# Substitutions in a minibinder against a putative HicB family nuclease

The target is a putative RNase H-like HicB family nuclease from Pseudomonadota.

Target sequence: MRYPIAIELGDEEHCYGVVVPDLPGCFSSGDSIDDAITNAHEAVMLHLESYLDQGLAFPKPLPIDEHRKNPEFDGWVWAMVSVDLSQLDDNVERVNITVPKRVLRVIDEGAKRAGENRSSFLAKAGLDAARVALEAAIK

Starting binder sequence: SLIERIVVGQVNAVKRVKSPEFKRRMADHLVKMILSAKDREEAEEILNVLEEGLRDHPVGQNILNYIREEIEKAQ

Modelled complex:
Amino acid sequence: MRYPIAIELGDEEHCYGVVVPDLPGCFSSGDSIDDAITNAHEAVMLHLESYLDQGLAFPKPLPIDEHRKNPEFDGWVWAMVSVDLSQLDDNVERVNITVPKRVLRVIDEGAKRAGENRSSFLAKAGLDAARVALEAAIK
Amino acid sequence: SLIERIVVGQVNAVKRVKSPEFKRRMADHLVKMILSAKDREEAEEILNVLEEGLRDHPVGQNILNYIREEIEKAQ
Repeated sequence: MRYPIAIELGDEEHCYGVVVPDLPGCFSSGDSIDDAITNAHEAVMLHLESYLDQGLAFPKPLPIDEHRKNPEFDGWVWAMVSVDLSQLDDNVERVNITVPKRVLRVIDEGAKRAGENRSSFLAKAGLDAARVALEAAIK
Repeated sequence: SLIERIVVGQVNAVKRVKSPEFKRRMADHLVKMILSAKDREEAEEILNVLEEGLRDHPVGQNILNYIREEIEKAQ
């Protein structure tokens, strides 16, 4: 999955500041555009890790074309940071499960259509289902 | 802690970003994080990181004072 980032150009006295529009409060900086992109990837990973710890679904990224309509970012530079769950090694745990063959085939077909691997698809679907169950229990 | 790691990254950026509006947006988010902390211990953890990161920088001290004032207004 990919998140757009907006970069405020720096100068001799200021850094390159980064906002991630789809992740509220996700800010970072760098001493160059390349450095800002690298640091933004790290900031995005930390924020997504926070969503996992809270049992929240990841915010769905909007296209850059939608975010560019905001005049606040006029004159800023746009880039994309790519993220997948395998990059969260500190939060990744290997598990073994037993799944009926027919069910697993449907799961794998769904993952392919979503553009995801088996593990990513299962984790997202399981997290979504868990949130629903936890909210129902509170009521 | 994860919250500590997030706050450290934002502290490092807020001192050096160019536009005053960008600084204000970042400071306002830090205020929101403190006010929405799940308990007093989490709020104190955020504040400690802010004080350590901002107190020894002239711009940082101004931002820290702003944050303290905004928290006091909300209480």

All structures and changes in binding described here are computational predictions, not laboratory measurements.

## 1. Binder positions 16 and 19

Arg16→Leu with Ser19→Tyr is expected to reduce affinity sharply, and no reliable pose emerges. In the starting design, Arg16 in helix 1 forms a salt bridge with target Asp31, while Ser19 in the following loop hydrogen-bonds to target Glu8. Leucine cannot form that bridge, and tyrosine may be too large to reproduce serine's short-range bond. The starting design remains the incumbent, the best so far.

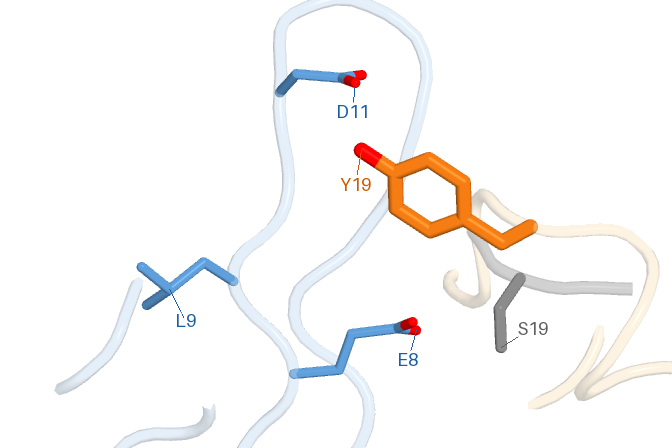
Ser19→Tyr overlaid on the earlier pose near target Glu8, Leu9 and Asp11, with the old side chain gray, the new one orange and target residues blue. Dashes in these pictures mark polar contacts in a single prediction; the description keeps to bonds found in a majority of the models.

## 2. Binder positions 16, 18 and 25

With Arg16→Leu, Lys18→Ser and Arg25→Phe, computed binding goes down steeply and the placement becomes uncertain. Arg16, the loop residue Lys18 and Arg25 in helix 2 pair with target Asp31, Asp11 and Glu72, respectively. Neutralizing them together may cost too much charge complementarity, although their individual contributions are unresolved.

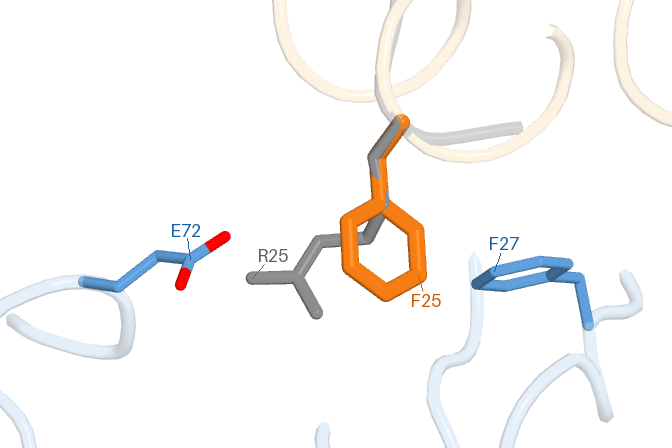
Arg25→Phe overlaid on the earlier pose beside target Phe27 and Glu72.

## 3. Binder positions 22 and 67

The variant carrying Phe22→Met and Ile67→Val underperforms badly in silico, yielding no dependable complex. Phe22 in helix 2 lies against target Glu8, Gly17, Val18, Val19, Phe27 and Trp76, a largely nonpolar patch that flexible methionine may fill less well. Ile67 in helix 4 has no consistent target contact, but an effect on the binder's fold is possible.

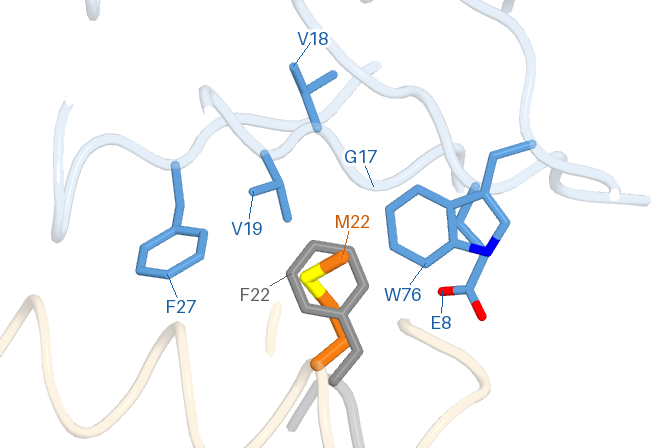
Phe22→Met among target Glu8, Gly17, Val18, Val19, Phe27 and Trp76.

## 4. Binder positions 19, 65 and 71

Combining Ser19→Asp, Asn65→Glu and Ile71→Leu is computed to be highly unfavorable, and the binder cannot be placed with confidence. Only Ser19 engages the target steadily, as the other positions are in helix 4. Aspartate exchanges a hydrogen-bond donor for a negative charge beside target Glu8, so repulsion is a plausible cause.

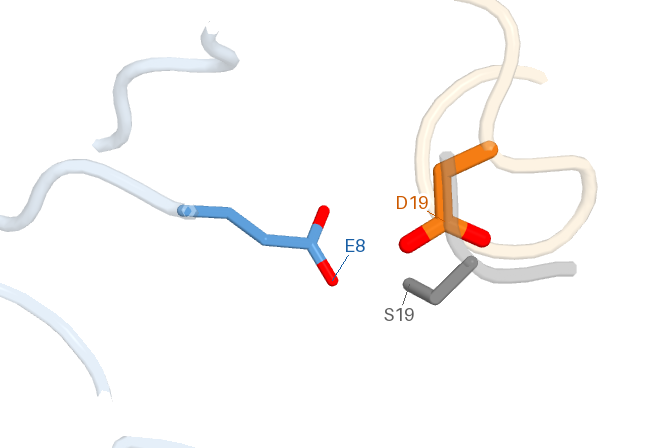
Ser19→Asp beside target Glu8.

## 5. Binder positions 16 and 25

Arg16→Gly together with Arg25→Trp is expected to enhance affinity. Gly16 gives up the salt bridge to target Asp31 and side-chain packing on target Cys15, but keeps the backbone hydrogen bond to Cys15. Trp25 loses the bridge to target Glu72 and extends its packing from target Phe27 to Val19. Neither bridge is therefore indispensable, and broader nonpolar coverage may more than repay their loss. Both substitutions enter the incumbent.

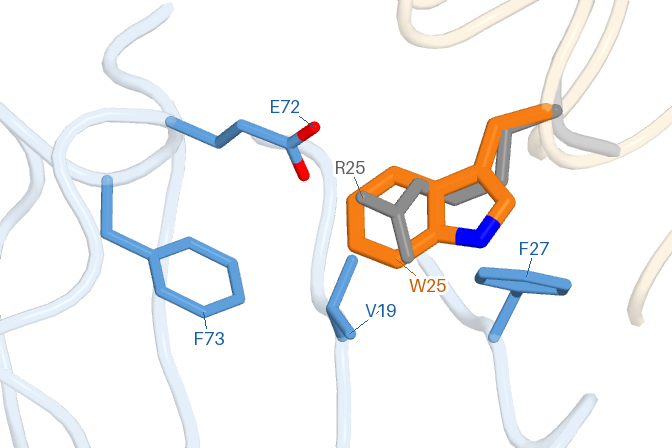
Arg25→Trp with target Val19, Phe27, Glu72 and Phe73.

## 6. Binder positions 2 and 18

Leu2→Tyr and Lys18→Leu send computed binding far down. The pose shifts, and position 2 in helix 1 leaves target Leu46, Glu49 and Ser50 for Gln54. Leu18 rests on target Cys15, abandoning lysine's contacts with target Glu8, Asp11 and His14. Binder Arg5 and Ile6 also leave target Leu46, and a new salt bridge from Arg5 to target Asp53 apparently fails to compensate.

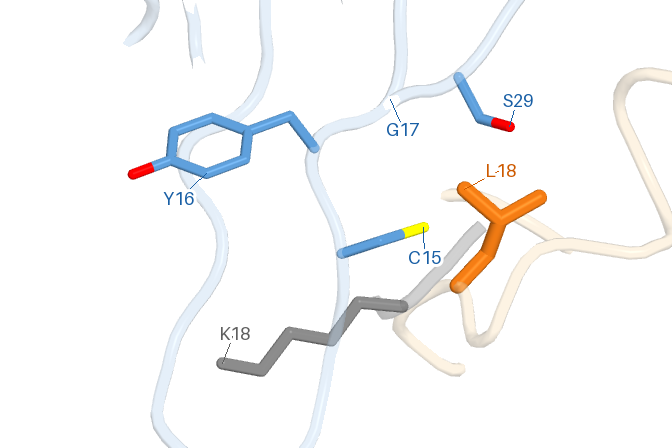
Lys18→Leu near target Cys15, Tyr16, Gly17 and Ser29, with the old binder overlaid on the new pose.

## 7. Binder positions 18 and 26

Pairing Lys18→Leu with Met26→His is computed to be strongly unfavorable, with no trustworthy pose. Leucine again removes the charge facing target Asp11. In helix 2, Met26 packs against target Phe27, where the more polar histidine may be a poorer fit.

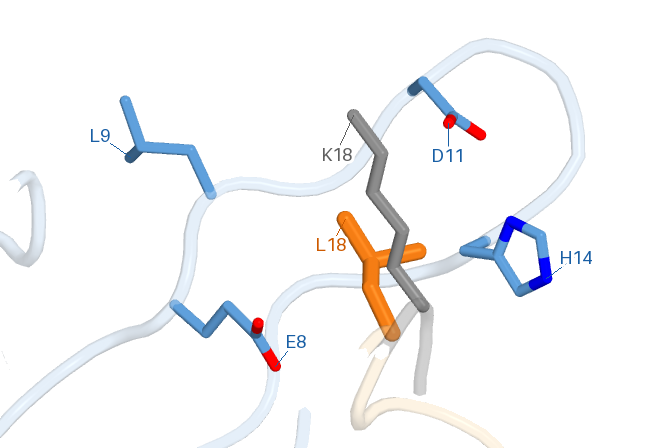
Lys18→Leu near target Glu8, Leu9, Asp11 and His14.

## 8. Binder positions 5, 13 and 26

A design with Arg5→Phe, Ala13→Tyr and Met26→Gly underperforms by a wide margin in silico and has no well-defined placement. Arg5 and Ala13 in helix 1 contact target Leu46 and Ser28, respectively, and tyrosine may crowd the space that alanine occupies. Gly26 removes the side chain facing target Phe27 and could also destabilize helix 2.

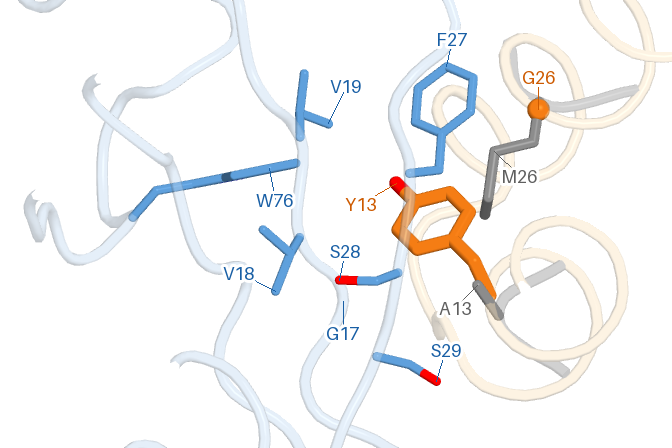
Ala13→Tyr and Met26→Gly overlaid on the earlier pose, with target Gly17, Val18, Val19, Phe27, Ser28, Ser29 and Trp76.

## 9. Binder positions 10 and 22

With Gln10→Thr and Phe22→Leu, computed binding goes up. Thr10 in helix 1 still packs on target Phe27 but lacks glutamine's hydrogen bond to the backbone of target Gly25. Leu22 retains target Glu8 and Trp76 while losing Gly17, Val19 and Phe27. These sparser contacts do not explain the gain. The pair is carried forward.

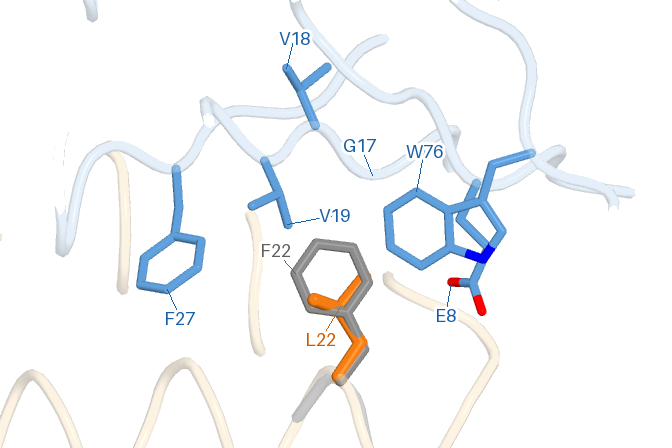
Phe22→Leu among target Glu8, Gly17, Val18, Val19, Phe27 and Trp76.

## 10. Binder positions 6, 22 and 50

Ile6→Met, Leu22→Phe and Leu50→Val give a design that outperforms the incumbent in silico. Met6 in helix 1 keeps target Leu46 and His47 and also reaches Ser50. The restored Phe22 again spans the target strand from Gly17 to Val19, along with Phe27. Val50 in helix 3 has no steady target contact. Fuller packing is a likely explanation, though no substitution is isolated, and all three are retained.

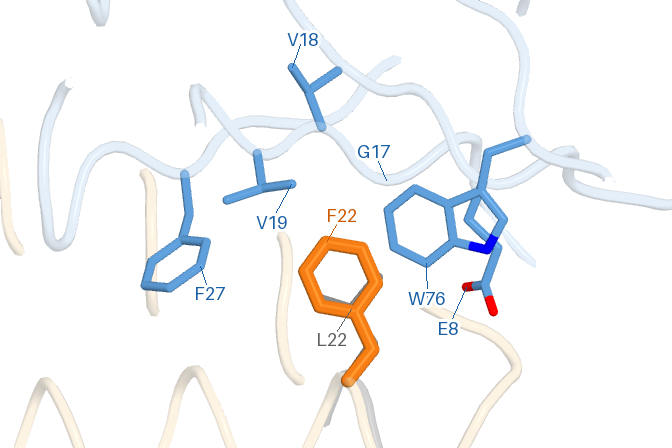
Leu22→Phe among target Glu8, Gly17, Val18, Val19, Phe27 and Trp76.

## 11. Binder positions 25 and 71

Trp25→Gln with Ile71→Leu is expected to reduce affinity greatly. Trp25 now covers target Val19, Phe27 and Phe73, whereas glutamine only grazes Phe27, and Leu71 makes no regular target contact. Lys18 gains contacts along target residues 8 to 10, but Thr10 loses target Phe27, and the Ser19 side chain and Phe22 lose target Glu8. The indole may thus help seat the surrounding interface.

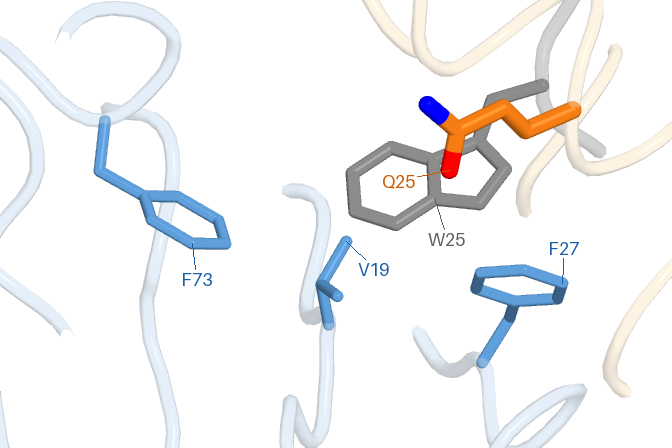
Trp25→Gln beside target Val19, Phe27 and Phe73.

## 12. Binder positions 22 and 29

Computed binding drops markedly with Phe22→Tyr and His29→Val. In helix 2, Val29 preserves histidine's contacts with target Gly25 and Phe27, but Tyr22 keeps only target Val19 and Trp76. Ser19 also loses its side-chain bond to target Glu8, and Trp25 leaves target Phe73. This pattern suggests that the added hydroxyl is poorly accommodated.

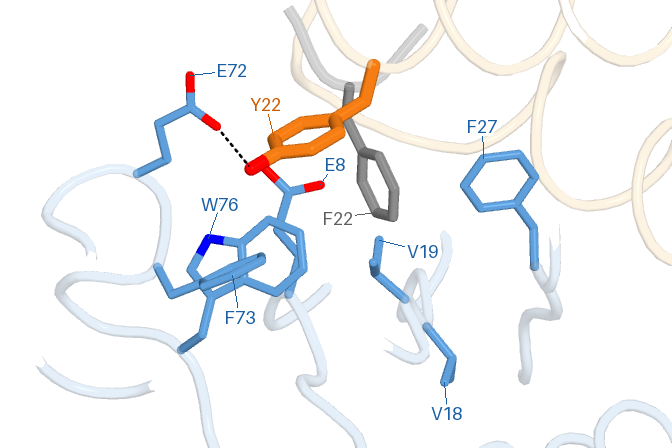
Phe22→Tyr with target Glu8, Val18, Val19, Phe27, Glu72, Phe73 and Trp76.

## 13. Binder positions 2 and 19

Leu2→His plus Ser19→Tyr is computed to be very unfavorable, leaving the pose unresolved. Histidine puts a polar ring where leucine packs against the target helix at Leu46, Glu49 and Ser50. As in step 1, tyrosine may be too bulky beside target Glu8, although it is not tested alone in either case.

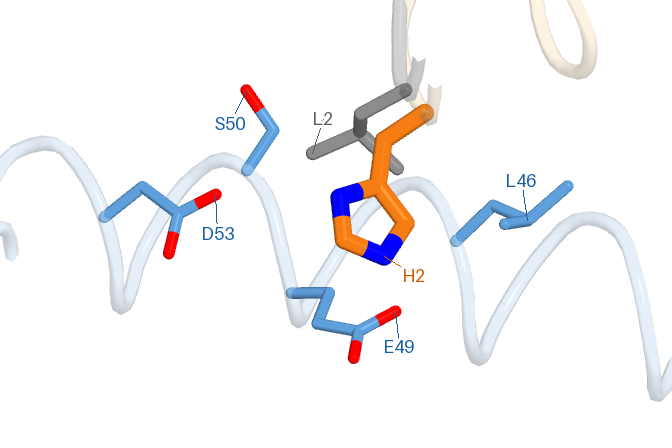
Leu2→His near target Leu46, Glu49, Ser50 and Asp53.

## 14. Binder positions 25, 61 and 65

The combination of Trp25→Gln, Gln61→Glu and Asn65→Lys underperforms in silico. Gln25 hydrogen-bonds to target Glu72 but forfeits tryptophan's packing, and the Ser19 side chain again loses target Glu8. The helix 4 substitutions make no persistent target contact. Together with step 11, this suggests that nonpolar coverage at position 25 is worth more than a polar bond.

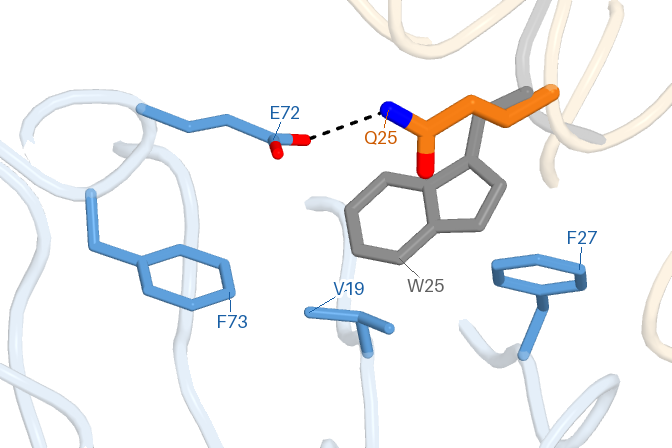
Trp25→Gln with target Val19, Phe27, Glu72 and Phe73.

## 15. Binder positions 13 and 22

Ala13→Gln with Phe22→Leu is expected to reduce affinity. Gln13 adds packing on target Phe27 and Ser29 and a hydrogen bond to the backbone of target Ser28. However, Leu22 loses target Glu8, Val18 and Val19, Thr10 leaves target Phe27, and the Lys18 backbone releases target Glu8. Because Leu22 is part of the gain in step 9, its effect may depend on context, or Gln13 may be displacing its neighbors.

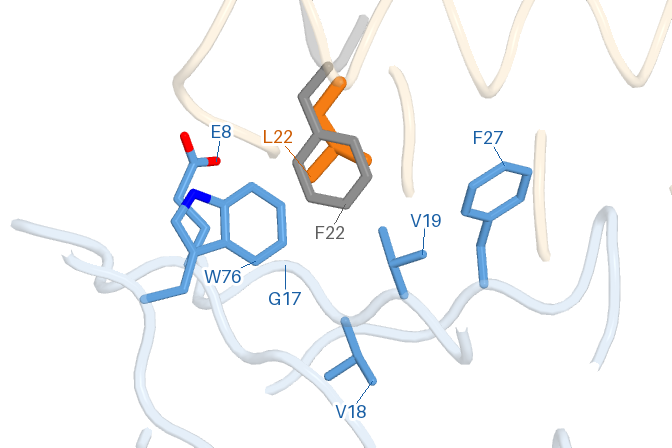
Phe22→Leu with target Glu8, Gly17, Val18, Val19, Phe27 and Trp76.

## 16. Binder positions 5 and 18

Under Arg5→Glu and Lys18→Ile, computed binding falls steeply and no credible pose is found. Isoleucine cannot pair with target Asp11. Glu5 reverses a charge next to the target helix bearing Glu49 and Asp53, which may add repulsion.

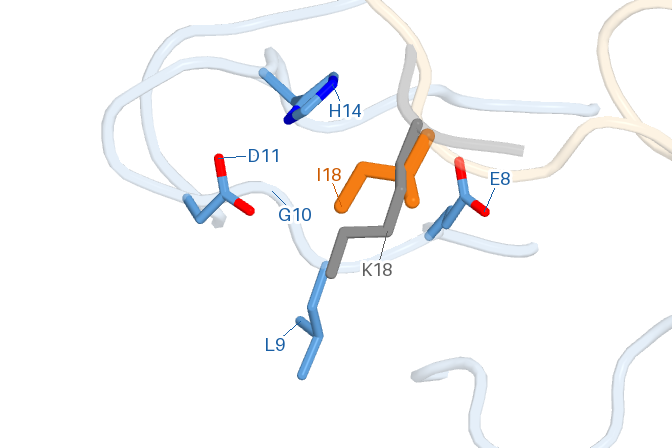
Lys18→Ile near target Glu8, Leu9, Gly10, Asp11 and His14.

## 17. Binder positions 2 and 18

Leu2→Lys with Lys18→Asn is computed to be decidedly unfavorable. Lys2 trades leucine's packing for a salt bridge to target Asp53. Asn18 keeps the backbone bond to target Glu8 and the contact with target His14, but lacks the bridge to Asp11. Met6 and Thr10 also lose target Ser50 and Phe27, respectively. The new ion pair seems insufficient to offset these losses.

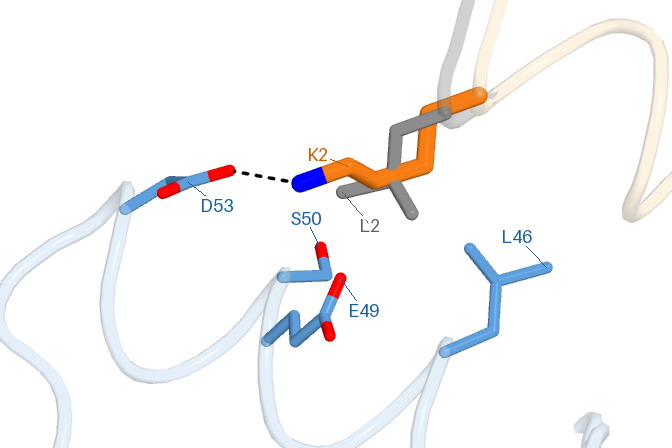
Leu2→Lys near target Leu46, Glu49, Ser50 and Asp53.

## 18. Binder positions 6, 17 and 18

The variant with Met6→Leu, Val17→Ile and Lys18→His severely underperforms in silico, with no reliable binding geometry. Leucine has less reach than methionine along the target helix, and the loop residue Val17 has only marginal target contact to begin with. Histidine, shorter than lysine and mostly neutral, is probably a poor partner for target Asp11.

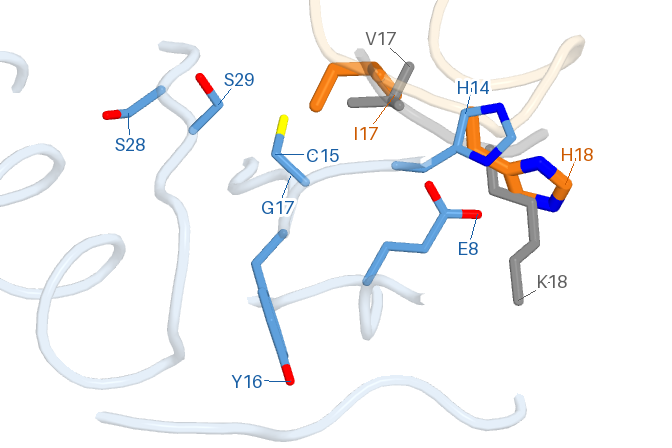
Lys18→His and Val17→Ile near target Glu8, His14, Cys15, Tyr16, Gly17, Ser28 and Ser29.

## Final design and target preferences

The best design comes from step 10. It differs from the start by Ile6→Met, Gln10→Thr, Arg16→Gly, Arg25→Trp and Leu50→Val, and is predicted to bind far better, with a confidently modelled interface.

Final binder sequence: SLIERMVVGTVNAVKGVKSPEFKRWMADHLVKMILSAKDREEAEEILNVVEEGLRDHPVGQNILNYIREEIEKAQ

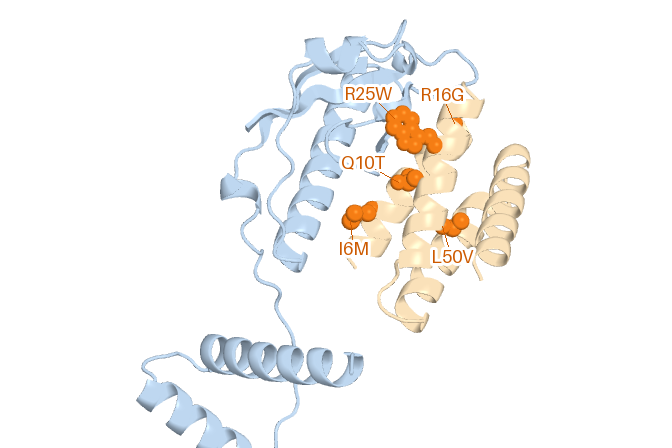
The final complex, with the target pale blue, the binder pale orange and side chains that differ from the start shown as orange spheres.

Since every step combines substitutions, preferences at single positions are inferences. The predictions favor nonpolar coverage of the target surface around Val19, Phe27, Phe73 and Trp76 by binder Phe22 and Trp25, supported by Thr10, Met26 and His29. Leucine is sometimes tolerated at position 22. Against the target helix around Leu46, they favor hydrophobic Leu2 and Met6, alongside Arg5.

In the binder loop, the predictions favor a long, positive Lys18 facing target Asp11 and a small hydrogen-bond donor, Ser19, facing target Glu8. Every variant altering either residue fares far worse. Small residues suffice at positions 13 and 16, where Ala13 meets target Ser28 and Gly16 bonds to the backbone of target Cys15.

The results argue against bulk or negative charge at binder position 19, removal of the charge at 18, tyrosine or methionine at 22, and exchanging the packing at 2 or 25 for polar contacts.